The target is 5-formyltetrahydrofolate cyclo-ligase from Tissierellia bacterium.

Target sequence: MSQNEKKTIRQQILEKRGKFFVTEDVEQASCVIMNRLKDEPAYQQAQTIMCFISFGTEVDTHQFIKQALHEGKRILVPYIASKKDGMKTSEIKDFSELEIGYFNILTPKSDYLRLTEERPDLVIVPGVAFSKDGYRIGYGGGFYDRYLGDQTDPSPRIAIGFQLQVVEQVPVEPFDIAVDKLITEQTVYTFAGQEAD

Starting nanobody, numbered sequentially along the chain: QVKLEESGGGSVQAGGSLRLSCAASGHIYGLHVMGWFRQVPGKEREGVARILIGGDISWYADSVRDRFTISQDNAKNTVYLQMNSLKLEDTAIYYCTLKASFVIDPSEKRYVWGQGTQVTVSS

This is the structural model for those sequences.
């Protein structure tokens, strides 16, 4: 039941994101999101950031990565050798170290592969849909939920997405991991670190 | 480096029709959008129509909706803008554009513009 509901929401949002992608507003929206991300204390304090390399109709992270490297931040990017192996991270030092790889997304060239289990100071989290209580629907592989769930000392986690990707509710499974914030071009959502007393 | 080759344009009386063409060549990585902007001298450029290449998603400015149709021929890497029921207000320089999802070589541009094609509508 929840898998079919996730699939329906995913398909609807990806369709909306595609329609937004062909407008002239998408570039400005990505720029606003990244400026808000750079204003976050978690970004400003981080030395090592794990950030996805945007693909398709996602919020554009390419210039953000280039700028963060230029500022002296260390950048870890996702690396997926196969679906069965799950998601690992590799440090890049320059955007030119990337090539088109698995799932036709950018991945480190083999000569520049620097796999690491280092805990990043900040994780930038992608998604297809985001709920107003901090959960998300990904692309279906569960890579981020497993990566974040395997952290013994959790990193701060900020999701980025367009406002059109925000929905009231998503189906939540016991292993799903909430993010701390979601940044859109319209606002910054801060999710409960508000614990019950 | 992606290059755009534009054709079409010219002069027509109000109510007439014109068809613009734009062919892309070079390496294009990932999803990309092609379309047209136009500029009336002394005014800012405005988007006219865009289409997601390889998909069926298109966008039109309100001023041209129902009069202009954007289409693609993927075998030729070419987009067409059919402009019907032309008005005096459609007089402008029309620029073909391509927006790539990303580039790998930092010397390449994600946003590519054609040289522009004059469209003149007379009464």
């Amino acid at each position: 039941m929840s898998q079919n509901e996730k699939k329906t929401i995913r398909q609807q949002i990806l369709e909306k994101r595609g329609k937004f992608f062909v407008t002239e507003d998408v570039e400005q929206a990505s720029c606003v999101i990244m400026n808000r991300l750079k204003d976050e204390p978690a970004y400003q304090q981080a030395q090592t950031i794990m950030c996805f390399i945007s693909f398709g109709t996602e919020v554009d992270t390419h210039q953000f990565i280039k700028q963060a490297l230029h500022e002296g931040k260390r950048i870890l990017v996702p690396y997926i050798a196969s679906k069965k192996d799950g998601m690992k991270t590799s440090e890049i030092k320059d955007f030119s170290e990337l090539e088109i790889g698995y799932f036709n997304i950018l991945t480190p060239k083999s000569d520049y592969l620097r796999l690491t289990e280092e805990r990043p100071d900040l994780v930038i989290v992608p998604g297809v849909a985001f709920s107003k209580d901090g959960y998300r629907i990904g692309y279906g592989g569960g890579f981020y939920d497993r990566y974040l769930g395997d952290q013994t000392d959790p990193s701060p986690r900020i999701a980025i997405g367009f406002q059109l990707q925000v929905v009231e509710q998503v189906p939540v499974e016991p292993f799903d991991i909430a993010v701390d914030k979601l940044i859109t071009e319209q606002t910054v959502y801060t999710f409960a670190g508000q614990e019950a007393d | 480096q992606v290059k755009l080759e534009e054709s079409g344009g010219g002069s027509v009386q109000a109510g007439g029709s014109l068809r613009l063409s734009c062919a892309a060549s070079g390496h294009i990585y990932g999803l990309h959008v092609m379309g047209w902007f136009r500029q009336v001298p002394g005014k800012e450029r405005e988007g006219v129509a865009r289409i997601l290449i390889g998909g069926d998603i298109s966008w039109y400015a309100d001023s041209v909706r129902d009069r202009f149709t954007i289409s693609q021929d993927n075998a030729k890497n070419t987009v067409y803008l059919q402009m019907n029921s032309l008005k005096l207000e459609d007089t402008a320089i029309y620029y073909c554009t391509l927006k790539a999802s990303f580039v790998i070589d930092p010397s390449e541009k994600r946003y590519v513009w054609g040289q522009g094609t004059q469209v003149t509508v007379s009464s």

Every structure and binding effect here is predicted by computer, not measured in a lab.

Problem: Round 1 combines R50S in CDR2 with S101D, V103G and Y111N in CDR3. Binder Arg50 hydrogen-bonds to the backbone of target Val22, and Tyr111 to target Glu27, while Ser101 and Val103 only graze the target. Do these edits disrupt association?

Solution: Yes, predicted association suffers, so the starting design remains the baseline. No reliable pose emerges. Lost hydrogen bonds may contribute, but no single edit can be blamed.

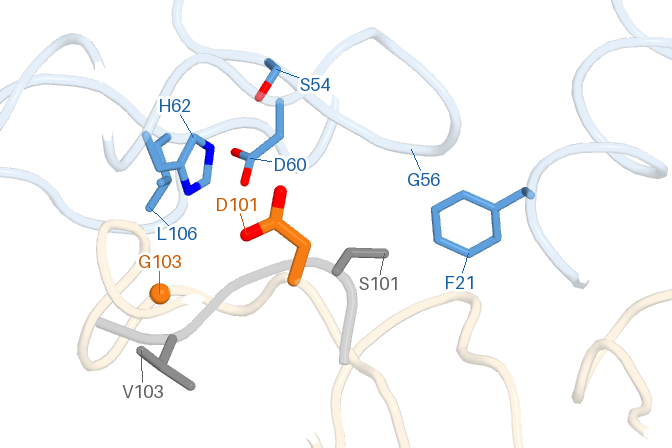
S101D and V103G overlaid on the earlier pose near target Phe21, Gly56 and His62, with old side chains gray, new ones orange and target residues blue. The close-ups each come from a single predicted structure, whose polar contacts are dashed; the discussion ignores those that don't recur across predictions.

Problem: Binder Phe102, in CDR3, rests against target His62, Ile100 and Leu106. Does binding survive F102H intact?

Solution: Yes, predicted binding improves greatly, and this becomes the baseline. His102 hydrogen-bonds to target Ser54 and nestles against Phe55, Gly56 and His62. Binder Tyr29 also gains a hydrogen bond to the backbone of target Asn104. Histidine probably suits this loop because it offers both a flat ring and polar nitrogens.

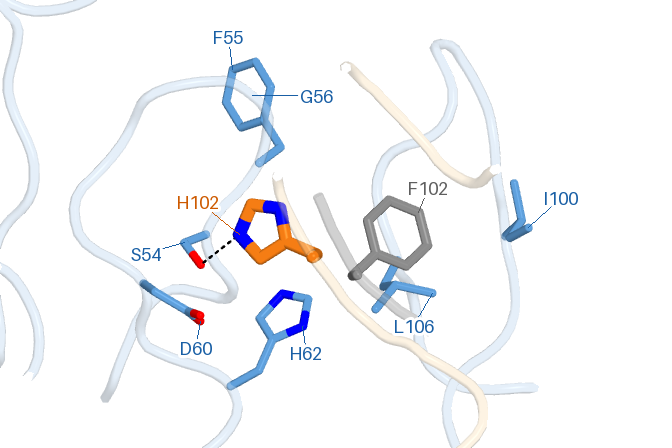
F102H beside target Ser54, Phe55, Gly56 and His62.

Problem: Binder Ala100, in CDR3, just brushes target Phe21. How would A100G change engagement?

Solution: Predicted engagement weakens sharply, with no dependable pose. So slight a contact cannot explain this, though glycine may make the loop too flexible.

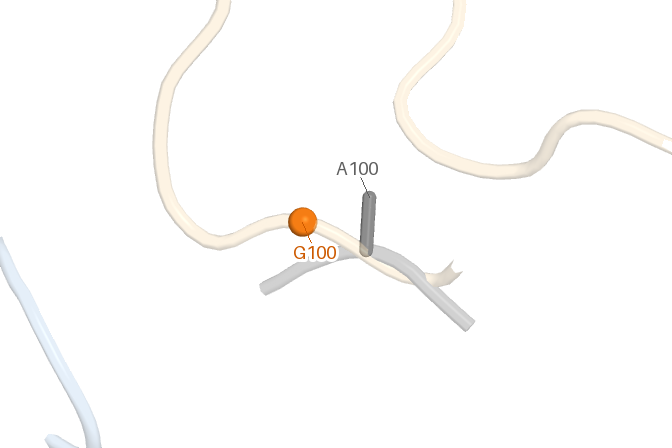
A100G, with no target residue close enough to draw.

Problem: Binder Arg110, in CDR3, forms salt bridges with target Glu27 and Asp60. Is R110D likely to make the binder stickier?

Solution: No, it is predicted to be far less sticky, and its placement becomes uncertain. Aspartate would bring negative charge to an acidic patch, probably turning attraction into repulsion.

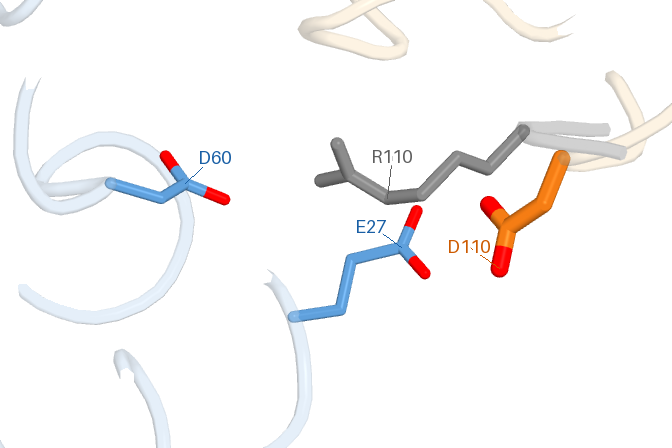
R110D with target Glu27 and Asp60.

Problem: This round combines L31M and V33A in CDR1, S58T in CDR2 and K99H in CDR3. Binder Leu31 touches target Gly56, Val33 touches Phe21 and Val22, and Ser58 has no steady partner. Binder Lys99 hydrogen-bonds to the backbone of target Phe21 and Glu24. Quick question: does the set bind better?

Solution: Yes, predicted binding goes up, and all four edits join the baseline. His99 lies against target Phe21 and hydrogen-bonds to Glu27. Met31 keeps target Gly56, Ala33 keeps only Phe21, and Thr58 makes no lasting contact. The histidine's new bond may help, but the credit belongs to the group.

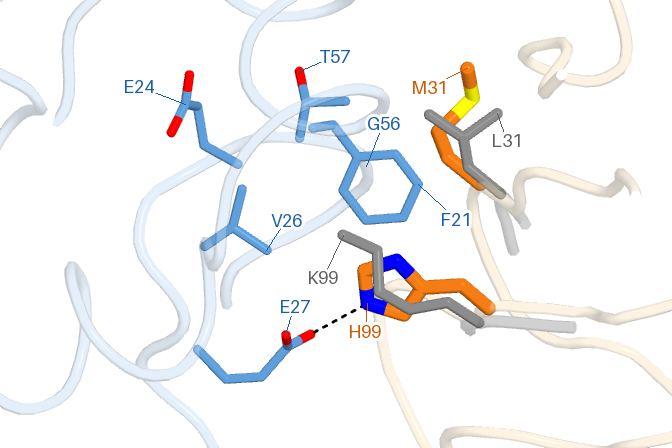
K99H and L31M near target Phe21, Glu27 and Gly56.

Problem: Binder Gly55, in CDR2, has no steady contact with the target. Does G55T disrupt association?

Solution: No, predicted association improves, and Thr55 enters the baseline. It has no steady partner either, but binder Leu52 gains target Gly18, while Leu52 and Ile57 both leave target Val22. The benefit may come indirectly, from reshaping the loop.

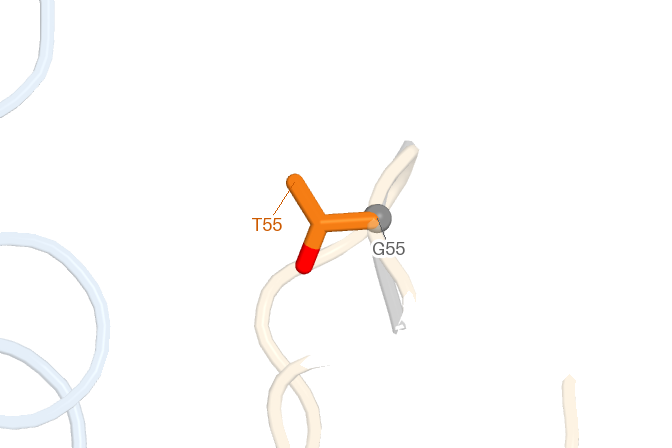
G55T, with no target residue within drawing range.

Problem: Binder Ser101, in CDR3, sits against target Phe21 and Gly56. Does binding survive S101Y intact?

Solution: No, predicted binding weakens drastically. Tyr101 reaches target Val26, Glu27 and Thr57, and hydrogen-bonds to Ser30 and the backbone of Glu58 and Asp60. However, binder His102 loses target Gly56, and binder Ile57 loses Glu15. The bulky ring probably makes its contacts by displacing better ones.

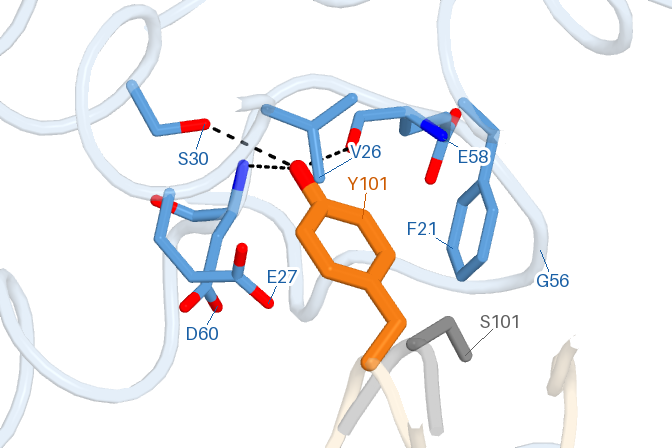
S101Y among target Phe21, Val26, Glu27, Ser30 and Asp60.

Problem: Here Y29R, R50M, H99F and Y111F come together. Binder Tyr29, in CDR1, lies against target Phe55, Ile100 and Leu106 and hydrogen-bonds to the Asn104 backbone. Binder Arg50 bonds to target Val22, and both His99 and Tyr111 to Glu27. How would the set change engagement?

Solution: Predicted engagement falls steeply, and no convincing pose remains. Charge on a greasy patch and missing hydrogen-bond donors are plausible causes that this round cannot separate.

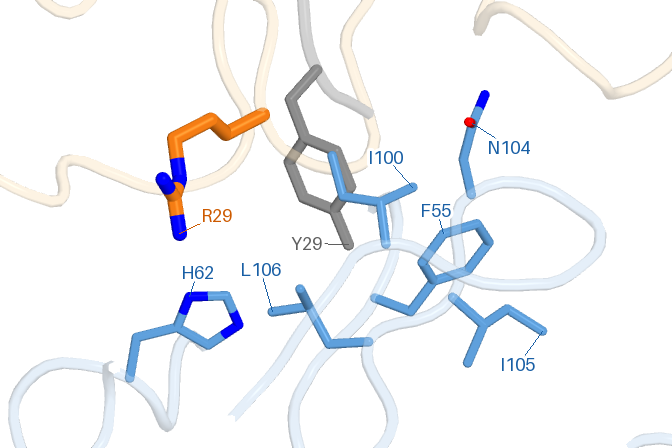
Y29R near target Phe55, Ile100, Asn104 and Leu106.

Problem: Binder His99 leans on target Phe21 and hydrogen-bonds to Glu27. Is H99I likely to make the binder stickier?

Solution: No, the prediction is less sticky. Ile99 only skims target Phe21 and cannot hydrogen-bond to Glu27, suggesting that a purely hydrophobic side chain is not enough here.

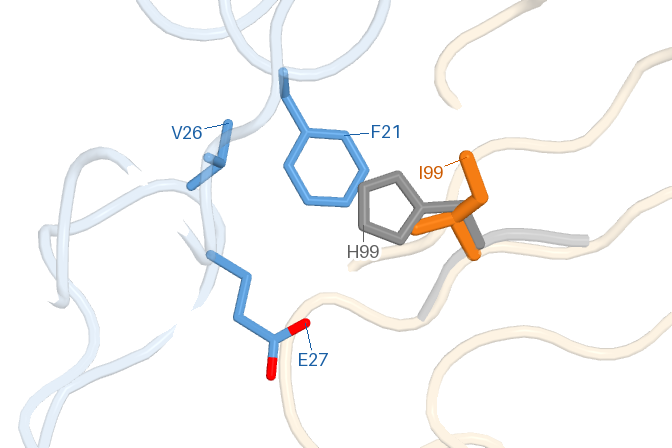
H99I with target Phe21, Val26 and Glu27.

Problem: This round combines M31R, H99E, S107G and K109E. Binder Met31 touches target Gly56, and His99 engages Phe21 and Glu27. Ser107 and Lys109, in the binder's CDR3, lack steady partners. Do these edits improve binding?

Solution: No, predicted binding is much worse, and the pose is unresolved. Glu99 might repel target Glu27, though any of the edits could contribute.

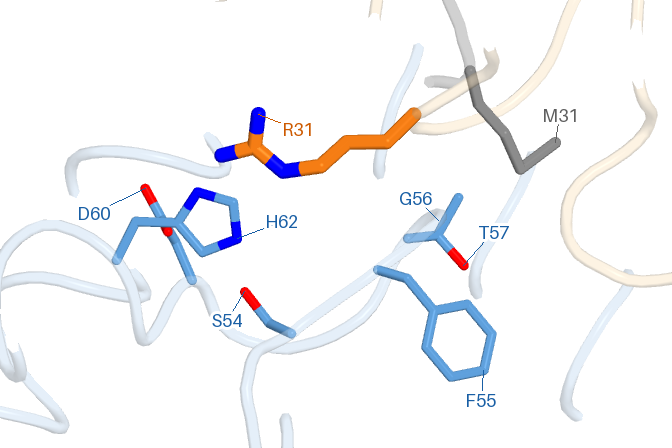
M31R near target Phe55, Gly56 and Thr57.

Problem: Binder Gly30, in CDR1, lightly touches target Phe55. Does G30E disrupt association?

Solution: Yes, predicted association is severely disrupted. Glu30 merely grazes target Asn104, while the hydrogen bonds from binder Tyr29 to target Asn104 and from binder His102 to target Ser54 disappear. Glycine probably allows a close fit that glutamate spoils.

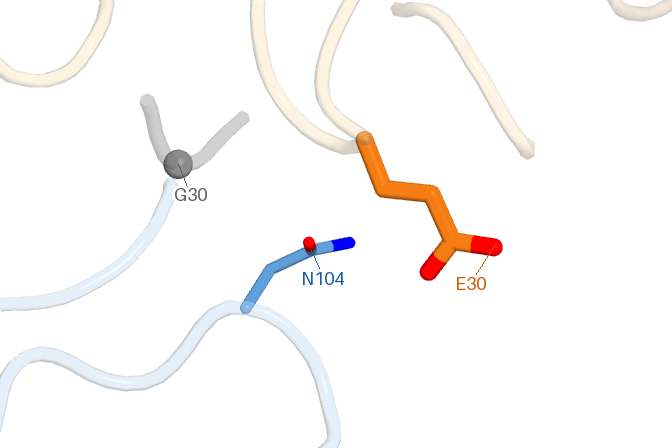
G30E near target Asn104, with the old binder overlaid on the new pose.

Problem: Binder Arg50 touches target Val22 and hydrogen-bonds to its backbone. Does binding survive R50F intact?

Solution: No, predicted binding weakens. Phe50 hardly reaches target Val22, and binder Thr58 loses a backbone hydrogen bond to target Lys19. The ring's inability to replace arginine's hydrogen bond is a likely cause.

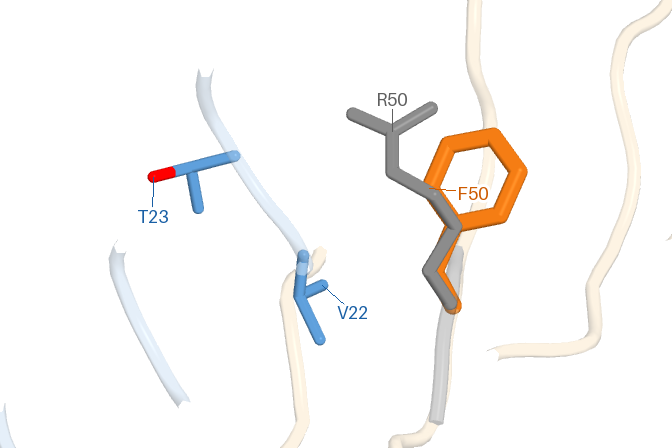
R50F beside target Val22 and Thr23.

Problem: Binder Ala33, in CDR1, rests on target Phe21. How would A33L change engagement?

Solution: It weakens predicted engagement. Leu33 adds contact with target Val22, but binder Arg50 stops packing there and the bond between binder Thr58 and target Lys19 goes. The larger side chain seems to crowd its neighbors.

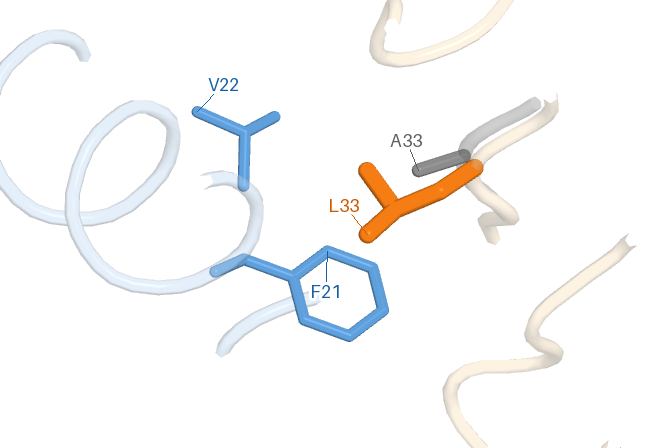
A33L against target Phe21 and Val22.

Problem: Now G30S, I57K, T58S and Y111R arrive together. Binder Gly30 brushes target Phe55, and Ile57 lies along target Glu15, Gly18 and Lys19. The binder's Thr58 backbone bonds to target Lys19, and Tyr111 to Glu27. Is this set likely to be stickier?

Solution: No, it is expected to be far less sticky, with no trustworthy pose. Losing Gly30 or placing lysine beside target Lys19 could be responsible, but neither is tested in isolation here.

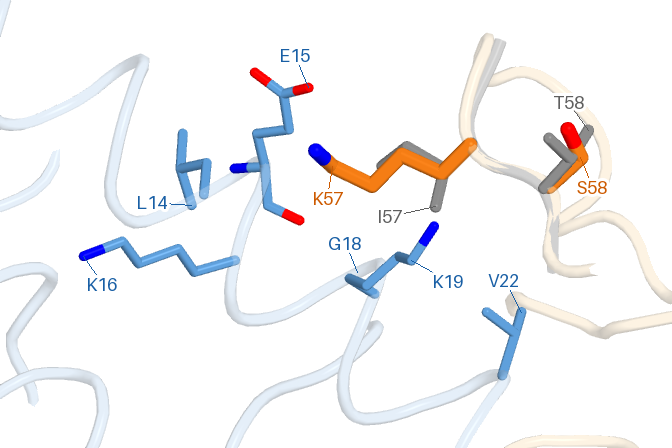
I57K and T58S overlaid on the earlier pose near target Glu15, Gly18 and Lys19.

Problem: Binder Ile51, in CDR2, has only a glancing contact with target Val22. Does I51V make it bind better?

Solution: No, predicted binding stays about the same, and the baseline keeps isoleucine. Val51 is equally peripheral, so the missing carbon probably matters little.

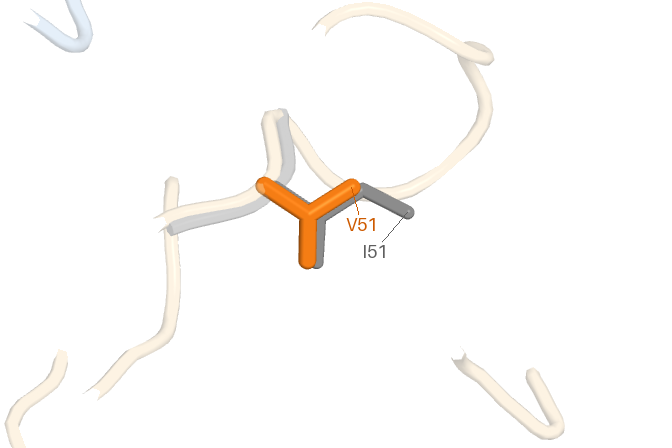
I51V, with no target residue near enough to show.

Problem: Back at binder Arg50, which bonds to the backbone of target Val22, does R50V disrupt association?

Solution: Yes, predicted association declines. Val50 still packs against target Val22 but makes no hydrogen bond. Together with R50F, this suggests that arginine's polar tip is what counts.

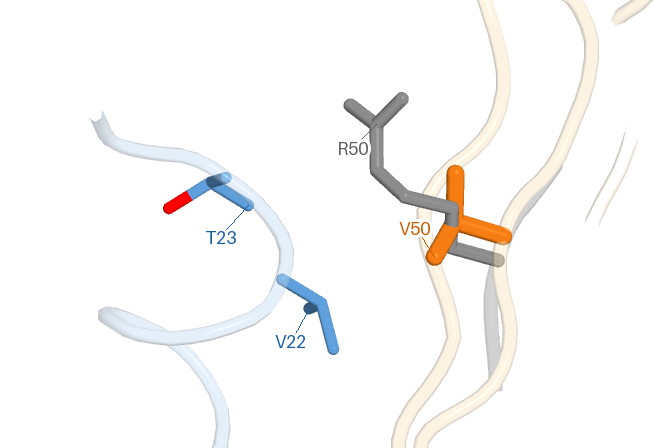
R50V beside target Val22 and Thr23.

Problem: Binder Ser101 touches target Phe21 and Gly56. Does binding survive S101M intact?

Solution: No, predicted binding drops. Met101 contacts target Phe21, Val26 and Thr57, but binder His102 stops packing on target Ser54 and Gly56. As with tyrosine, extra bulk appears to unseat the neighboring histidine.

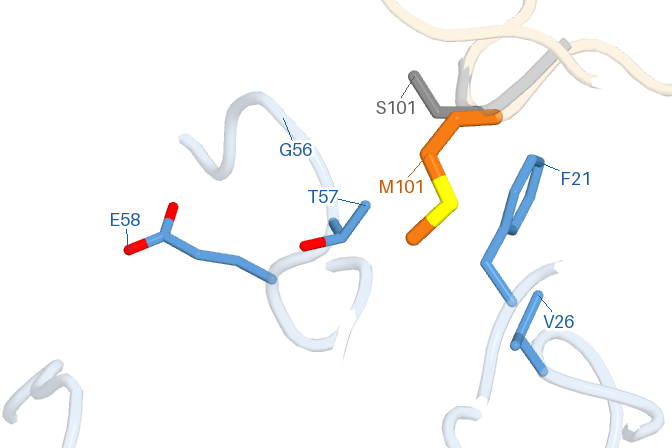
S101M among target Phe21, Val26, Gly56 and Thr57.

Problem: Binder Tyr111, in CDR3, touches and hydrogen-bonds to target Glu27. How would Y111I change engagement?

Solution: Predicted engagement is essentially unchanged, and the baseline keeps tyrosine. Ile111 has no steady target contact, so the bond looks dispensable, perhaps because binder His99 and Arg110 already serve target Glu27.

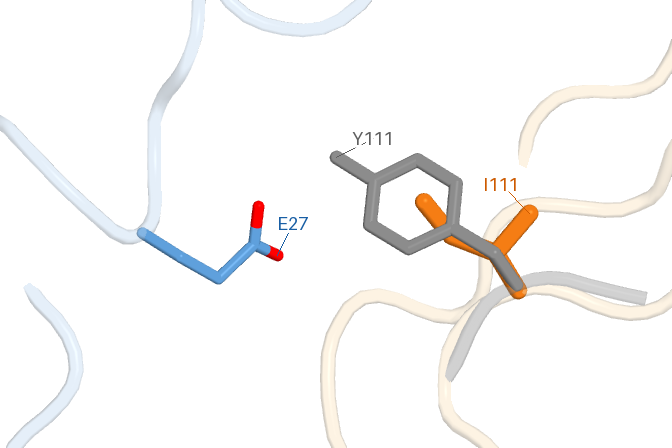
Y111I near target Glu27.

The best design is the round 6 baseline, carrying L31M, V33A, G55T, S58T, K99H and F102H. Its interface is modelled with confidence, and it is predicted to bind far better than the start.

Final sequence: QVKLEESGGGSVQAGGSLRLSCAASGHIYGMHAMGWFRQVPGKEREGVARILIGTDITWYADSVRDRFTISQDNAKNTVYLQMNSLKLEDTAIYYCTLHASHVIDPSEKRYVWGQGTQVTVSS

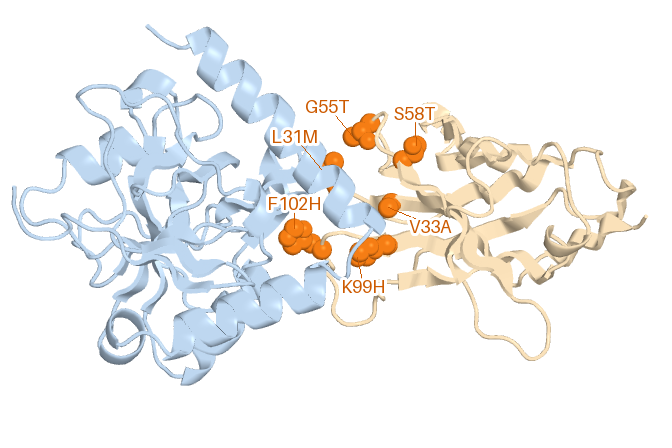
The final complex, with the target pale blue, the binder pale orange and side chains that differ from the start as orange spheres.

For this target, the predictions favor a few well-placed polar side chains. Binder His102 suits the loop around target Ser54, while binder Arg50 supplies a hydrogen bond to the target's Val22 backbone. The target's acidic Glu27 and Asp60 call for positive charge at binder position 110, with a donor such as histidine at 99 also facing Glu27. Binder Tyr29 and Ile57 provide packing, although neither is tested alone.

The predictions also favor glycine at binder position 30, small side chains at 33 and 101, alanine over glycine at 100, and threonine over glycine at 55. Positions 51 and 111 tolerate the single edits tried. They argue against negative charge facing the acidic patch, purely hydrophobic replacements at 50 or 99, and bulk that gains contacts at its neighbors' expense.